# Side-chain swaps in a nanobody against a bacterial phosphoribosylglycinamide formyltransferase

The target, from a bacterial phosphoribosylglycinamide formyltransferase: MSEQQIERVRRLCLALPETSEKLSHGEPTFFVVKKVFVMFANNHHDDGRIAVWLPVPPGAQPALIASSPEAYFRPPYVGHRGWVGIELGRISDDDLNYHIQVAWELIAPKRLLARRDNLP

The starting nanobody: QVQLQESGGGLVQPGSSLRLSCAASGFEDDERVSHWVRQAPGKGPEWVSIILEFLGGDNYATSVKGRFSISRDNPSKTLYLQMNSLRPEDSAVYYCARVVRDEDDNPGIPPPTVYRGQGTQVTVSS

This is the structural model for those sequences.
Amino acid sequence: MSEQQIERVRRLCLALPETSEKLSHGEPTFFVVKKVFVMFANNHHDDGRIAVWLPVPPGAQPALIASSPEAYFRPPYVGHRGWVGIELGRISDDDLNYHIQVAWELIAPKRLLARRDNLP
Amino acid sequence: QVQLQESGGGLVQPGSSLRLSCAASGFEDDERVSHWVRQAPGKGPEWVSIILEFLGGDNYATSVKGRFSISRDNPSKTLYLQMNSLRPEDSAVYYCARVVRDEDDNPGIPPPTVYRGQGTQVTVSS
């Protein structure tokens, strides 16, 4: 189950520009250039979840949790910064992909975004 | 000087349509995501719709999917929310929000800046 979920997350994250994966504190972690934008969290500190933690727009964390508390939660360590945890067994591929794209857009270095503006 | 100004709200009957606009000035092509949030009296803020400035995708809260459509006019940087088949539960103040990040703030806690307008009231009354 967790292997299928990490493969799902890996596929979605690595489809985005300038992304990479490495282990951080024993968990697969995804970067745009040098910055983390998605963290895989399998039973982190015995919480019983198979999840990702990722940034969302300011203010979106409480709204997501309120609307779908079975899927969204406040993750440890980064939750106070507005990141959200997502139970991977409780979210569609389309919604997960959307969240991963938002996280990428929020984290990507400014110079990478400026490069797109220079394309014809 | 960054400014956002929402407009297009009003008092309408159920089933009506409204188009909200969000005029923007003072941004230096550094917007990351743009979105609409609404807040009804006595309730917390509710995310409504979002558009990605670079990747180009859009998405919607389940409560409005199929009825609302977000769009942007790239030359003017005006954001729109087309709201169809309005219901009384859509009544709220609607805010346009733009998320920017001017600089690389690595190491790992990026505090993006959110600019938000004053809001525009939408009231759907039977």

The site centers on a target helix bearing Tyr98, Gln101, Val102, Trp104, Glu105 and Leu106. The positively charged Lys110, Arg115 and Arg116 follow it, while Lys35, Val36, Pro58 and Arg81 line other parts of the site. Residues are numbered sequentially along each chain, not by an antibody scheme.

All structures here are predictions, and every change in binding is computed from them rather than measured. Each design is built on the template, meaning the best design so far, and compared with it.

## Leu52Asn

Leu52, in the binder's CDR2 loop, rests against target Gln101, Val102 and Glu105. With asparagine here, the design is expected to be a weaker binder, so the starting nanobody remains the template.

The variant cannot be placed reliably on the target, leaving its contacts unknown. A small polar amide is probably a poor substitute for leucine beside the nonpolar Val102.

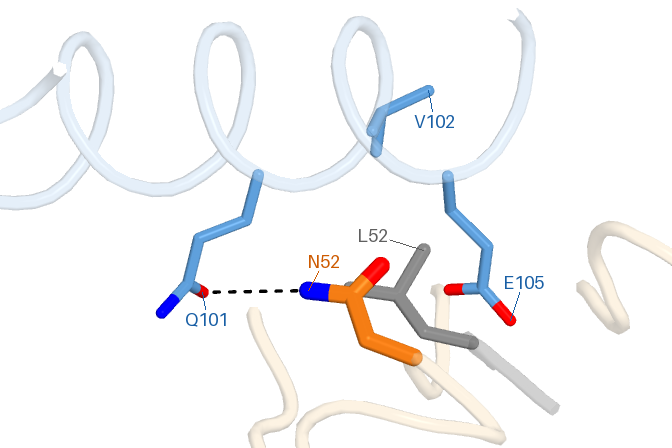
Leu52Asn, with the old side chain in gray, the new one in orange, and target Gln101, Val102 and Glu105 in blue. Dashes in these pictures mark polar contacts in a single prediction; only those that persist from model to model count as bonds in the text.

## Arg101Phe

In CDR3, binder Arg101 hydrogen-bonds to the backbone of target Leu106, Ile107 and Ala108, close to the like charge of target Lys35. Phenylalanine is expected to make a much weaker binder, and the swap is dropped.

No dependable bound structure emerges. The ring removes the charge but cannot donate hydrogen bonds, which suggests that arginine's bonds outweigh any repulsion from Lys35.

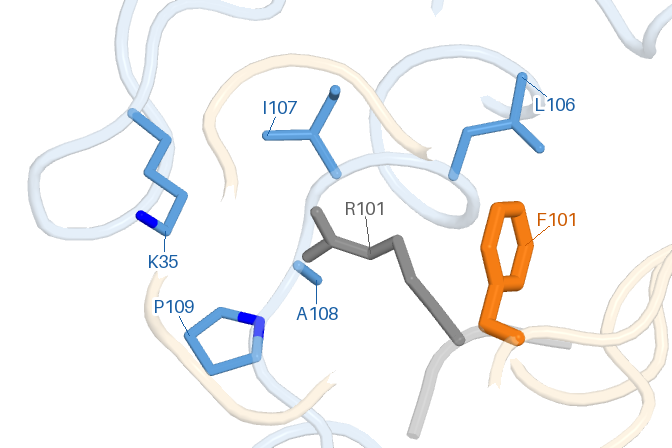
Arg101Phe with target Lys35 and Leu106 through Pro109.

## Leu55Lys/Asp102Trp

Leu55 in CDR2 touches target Leu16, Gln101 and Trp104, and its backbone bonds to Glu105. Asp102 in CDR3 forms a salt bridge with target Lys110. Swapping both is expected to give a far weaker binder, and neither change is kept.

The binding geometry is uncertain. Tryptophan cannot maintain the salt bridge, and lysine adds positive charge near an already positive stretch of the target, but their effects cannot be separated.

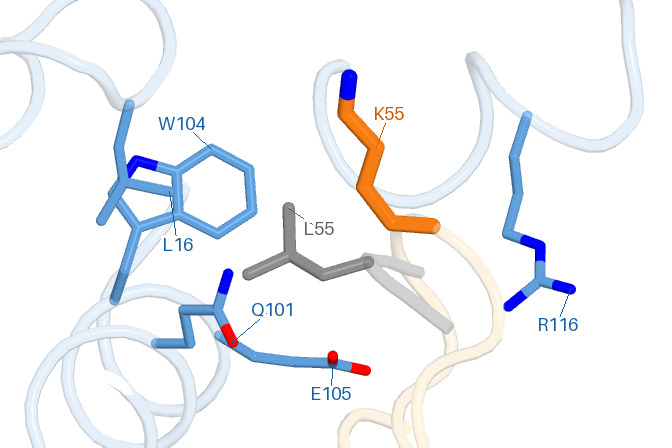
Leu55Lys among target Leu16, Gln101, Trp104, Glu105 and Arg116.

## Pro107Asp/Gly108Pro

Neither Pro107 nor Gly108, neighbors in the binder's CDR3, has a consistent contact with the target. With both replaced, the design is expected to be a stronger binder, and it becomes the template.

Asp107 forms a salt bridge with target Arg81, and its backbone bonds to Lys35. Pro108 makes a main-chain hydrogen bond with the backbone of target Val36. Binder Asp105 and Ile109 also gain contacts on this strand, though Val99 and Arg101 give up some elsewhere. Charge pairing and a stiffer loop may both help, but the credit belongs to the pair.

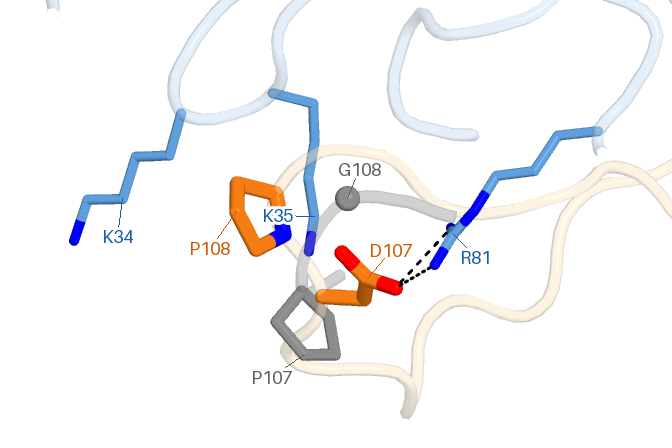
Pro107Asp/Gly108Pro beside target Lys34, Lys35 and Arg81.

## Phe54Gln

The ring of Phe54, in CDR2, lies against target Trp104, Glu105, Leu113 and Arg116. The glutamine version is expected to be a weaker binder, so phenylalanine stays.

Gln54 still reaches Trp104 and Leu113, keeps its backbone bond to Glu105, and adds a hydrogen bond to the backbone of target Leu112. That bond apparently cannot repay the loss of a broad aromatic surface.

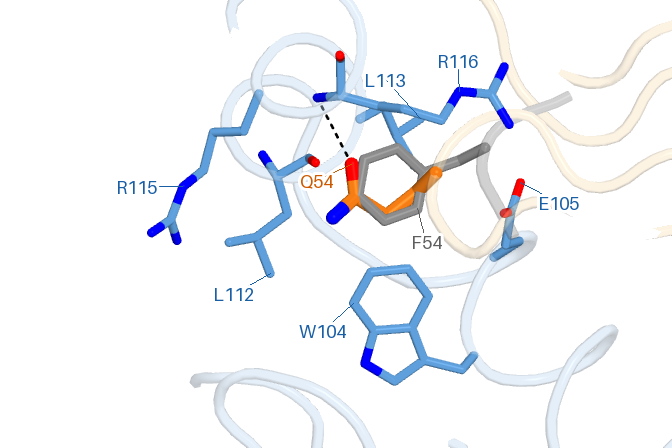
Phe54Gln with target Trp104, Glu105, Leu112, Leu113 and Arg116.

## Arg32His

Arg32, in CDR1, hydrogen-bonds to the backbone of target Glu105, Leu106 and Ala108, and also leans on Leu113. Histidine is expected to yield a weaker binder and is not carried forward.

His32 has no lasting hold on the target, and neighboring Val33 loses its packing against the helix. A new salt bridge from binder Glu31 to target Lys110 does not make up the difference. Backbone carbonyls at the end of a helix suit a long, positive hydrogen-bond donor, and histidine is probably too short to reach them.

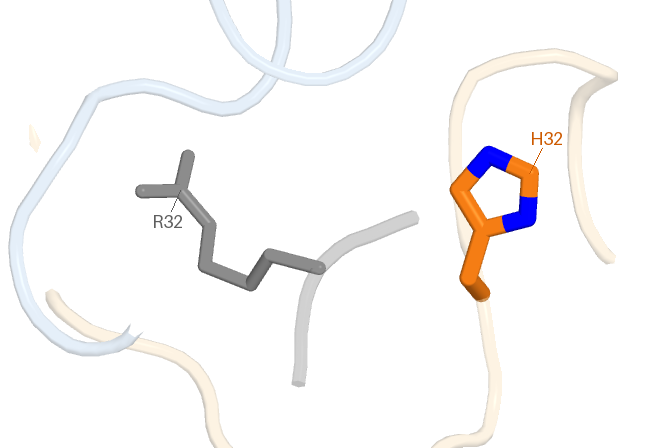
Arg32His, with the old binder overlaid on the new pose and no target residue near enough to draw.

## Ile109Val

Ile109, in CDR3, nestles among target Val36, Met39, Val78 and Trp83, with its backbone bonded to Arg81. Trimmed to valine, the design is expected to bind about as well, and the template is unchanged.

Val109 retains the Arg81 bond and the Trp83 contact but falls short of the others. The reach of isoleucine's extra carbon seems to add little.

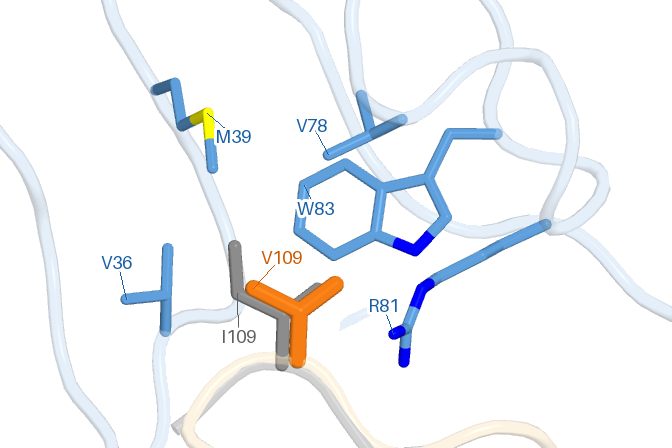
Ile109Val among target Val36, Met39, Val78, Arg81 and Trp83.

## Leu52Glu

In the current template, binder Leu52 sits against target Tyr98, Gln101, Val102 and Glu105. A much weaker binder is expected with glutamate, so leucine is retained.

There is no trustworthy complex to inspect. Like asparagine, glutamate puts a polar group on a partly nonpolar surface. It would also bring negative charge close to target Glu105, which could explain the heavier penalty.

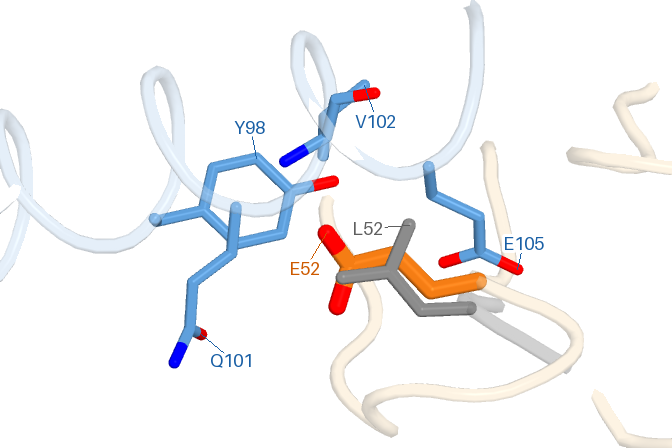
Leu52Glu facing target Tyr98, Gln101, Val102 and Glu105.

## Pro112Leu

Binder Pro112, in CDR3, touches target Pro58 in the starting design but has no regular partner in the template. The leucine variant is expected to be a stronger binder and takes over as the template.

The new side chain meets target Leu106, while binder Phe54 picks up a contact with the target's own Leu112. Leucine extends farther than proline and plausibly covers more hydrophobic surface.

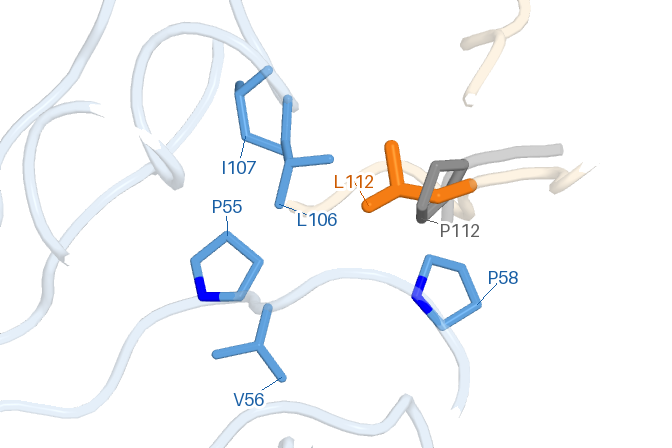
Pro112Leu near target Pro55, Val56, Pro58, Leu106 and Ile107.

## Arg32Tyr

Tyrosine now replaces binder Arg32, which bonds to the backbone of target Glu105, Leu106 and Ala108. This design is expected to be a far weaker binder and is set aside.

Tyr32 finds no stable contact, and the backbone of binder Val33 loses its bond to Glu105. Binder Arg101 gains bonds to the target backbone without rescuing the design. A hydroxyl on a rigid ring seems unable to mimic arginine's flexible, charged tip.

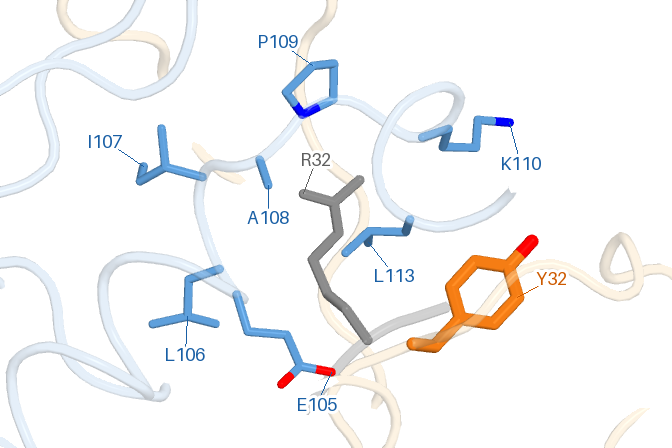
Arg32Tyr with target Glu105 through Lys110 and Leu113.

## Asn106Asp

Asn106, in CDR3, only grazes target Lys35. With aspartate, predicted binding is essentially unchanged, and the template keeps asparagine.

Asp106 remains just as marginal, and binder Phe54 loses touch with target Leu112. An opposite charge probably earns little when it does not closely engage its partner.

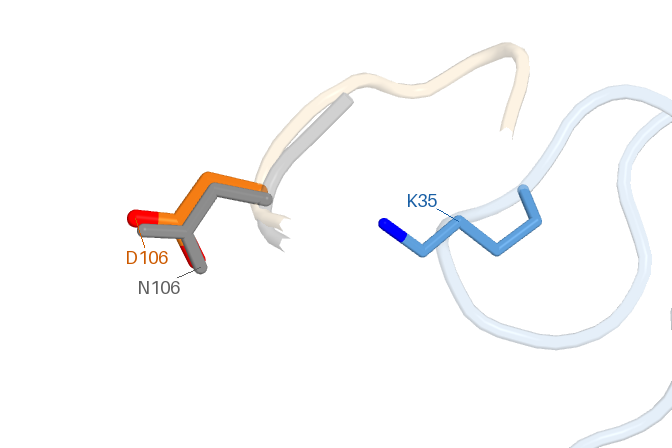
Asn106Asp next to target Lys35.

## Val33Tyr

Val33, in CDR1, fits against target Glu105 and Leu106, and its backbone bonds to Glu105. Tyrosine here is expected to produce a weaker binder, so valine stays.

Tyr33 touches the same residues, but adjacent Arg32 loses its hydrogen bonds to their backbone. Despite a new salt bridge between binder Glu53 and target Arg116, the bulky ring appears to cost more by unsettling its neighbor.

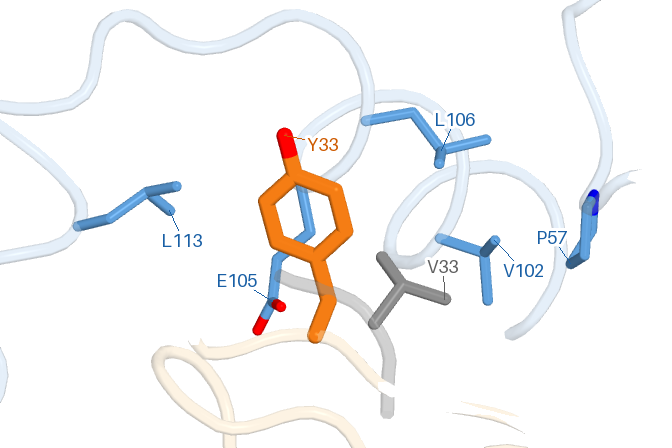
Val33Tyr among target Pro57, Val102, Glu105, Leu106 and Leu113.

## Arg32Phe

This swap puts phenylalanine where binder Arg32 bonds to the end of the target helix and lies against Leu113. The result is expected to be a weaker binder, and the template stands.

Phe32 fails to settle on the target, and binder Val33 again loses its backbone bond. The pattern matches histidine and tyrosine, suggesting that rings lack the reach and hydrogen bonding needed here. The contacts do not explain why tyrosine fares worse than phenylalanine.

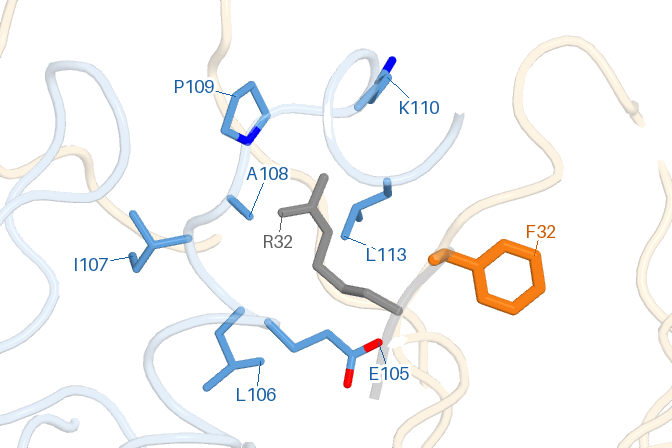
Arg32Phe alongside target Glu105 through Lys110 and Leu113.

## Val33Asn/Phe54Ile

Binder Val33 contacts target Glu105 and Leu106, while binder Phe54 spans target Trp104, Leu112, Leu113, Arg116 and Leu119. Together, the swaps are expected to give a weaker binder, and both are discarded.

Asn33 keeps its neighbors but loses the backbone bond to Glu105. Ile54 holds on to Trp104, Leu113 and Arg116 but no longer reaches target Leu112 or Leu119. Either the added polarity or the missing ring could be responsible.

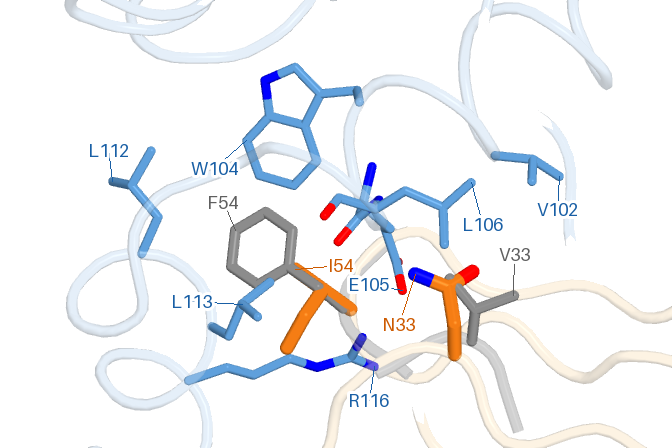
Val33Asn/Phe54Ile with target Trp104, Glu105, Leu106, Leu112, Leu113 and Arg116.

## Leu55Asn

Binder Leu55 lies against target Leu16, Gln101 and Trp104, with a backbone bond to Glu105. With asparagine, the design is expected to be a much stronger binder, and it becomes the template.

Asn55 itself merely brushes Gln101. Around it, binder Phe54 trades target Leu112 and Leu113 for Leu16, binder Glu53 settles against Glu105, and the backbone of binder Glu28 bonds to Lys110. Asparagine tolerates turn shapes that leucine disfavors, so it may let CDR2 sit more comfortably. The contacts alone do not account for so large a gain.

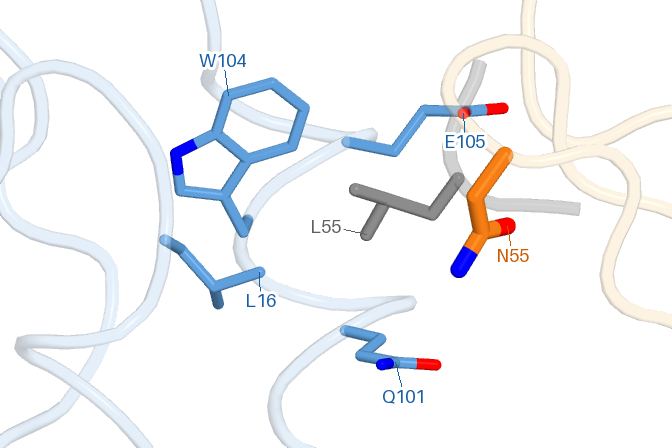
Leu55Asn near target Leu16, Gln101, Trp104 and Glu105.

## Pro111Tyr

Pro111, in CDR3, makes only glancing contact with target Arg81. The tyrosine design is expected to be a comparable binder, so proline remains.

Tyr111 rests against Arg81, while the backbone of binder Ile50 loses a hydrogen bond to target Tyr98. The changes may offset each other, or both may be minor.

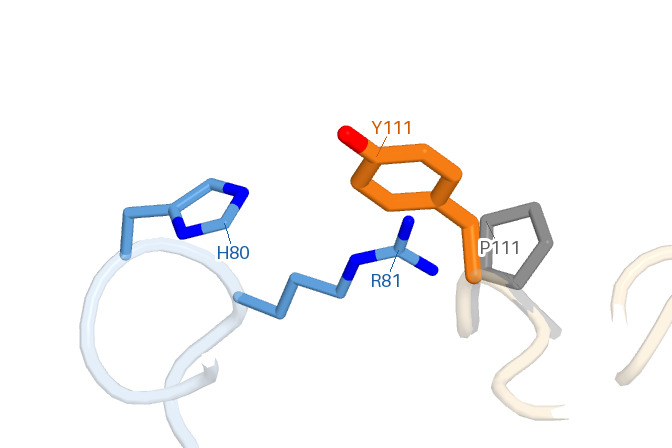
Pro111Tyr beside target His80 and Arg81.

## The best design: Leu55Asn/Pro107Asp/Gly108Pro/Pro112Leu

The final template: QVQLQESGGGLVQPGSSLRLSCAASGFEDDERVSHWVRQAPGKGPEWVSIILEFNGGDNYATSVKGRFSISRDNPSKTLYLQMNSLRPEDSAVYYCARVVRDEDDNDPIPPLTVYRGQGTQVTVSS

This design is expected to be a far stronger binder than the starting nanobody, and its interface is predicted with confidence.

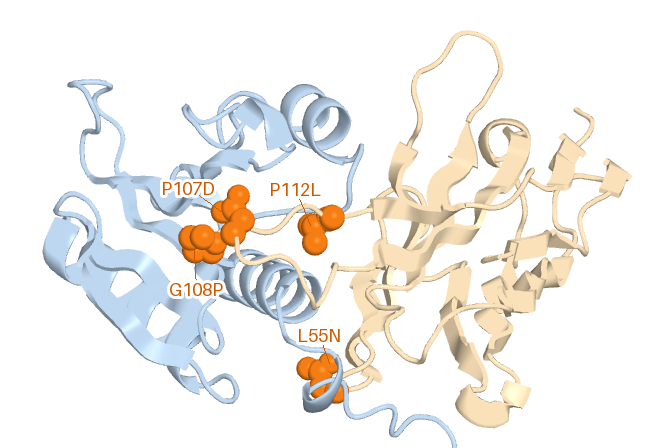
The whole final complex, with the target in pale blue, the binder in pale orange, and side chains that differ from the start as orange spheres.

## What this target wants from a binder

The predictions favor arginines at binder positions 32 and 101, where they donate hydrogen bonds to the backbone at the end of the target helix. Along that helix, they favor nonpolar side chains of suitable size: a compact valine at binder position 33, leucine at 52, phenylalanine at 54, and leucine at 112 to reach target Leu106. Binder position 55 does much better with asparagine than leucine, despite touching less of the target.

In CDR3, Asp107 and Pro108 are favored as a pair, engaging target Arg81, Lys35 and Val36. The swaps tried at binder positions 106, 109 and 111 make little predicted difference.

The changes to avoid, by these predictions, are rings in place of either arginine, polar or acidic side chains at 52, glutamine at 54, and a bulky ring at 33. Leu55Lys/Asp102Trp and Val33Asn/Phe54Ile are also disfavored as combinations.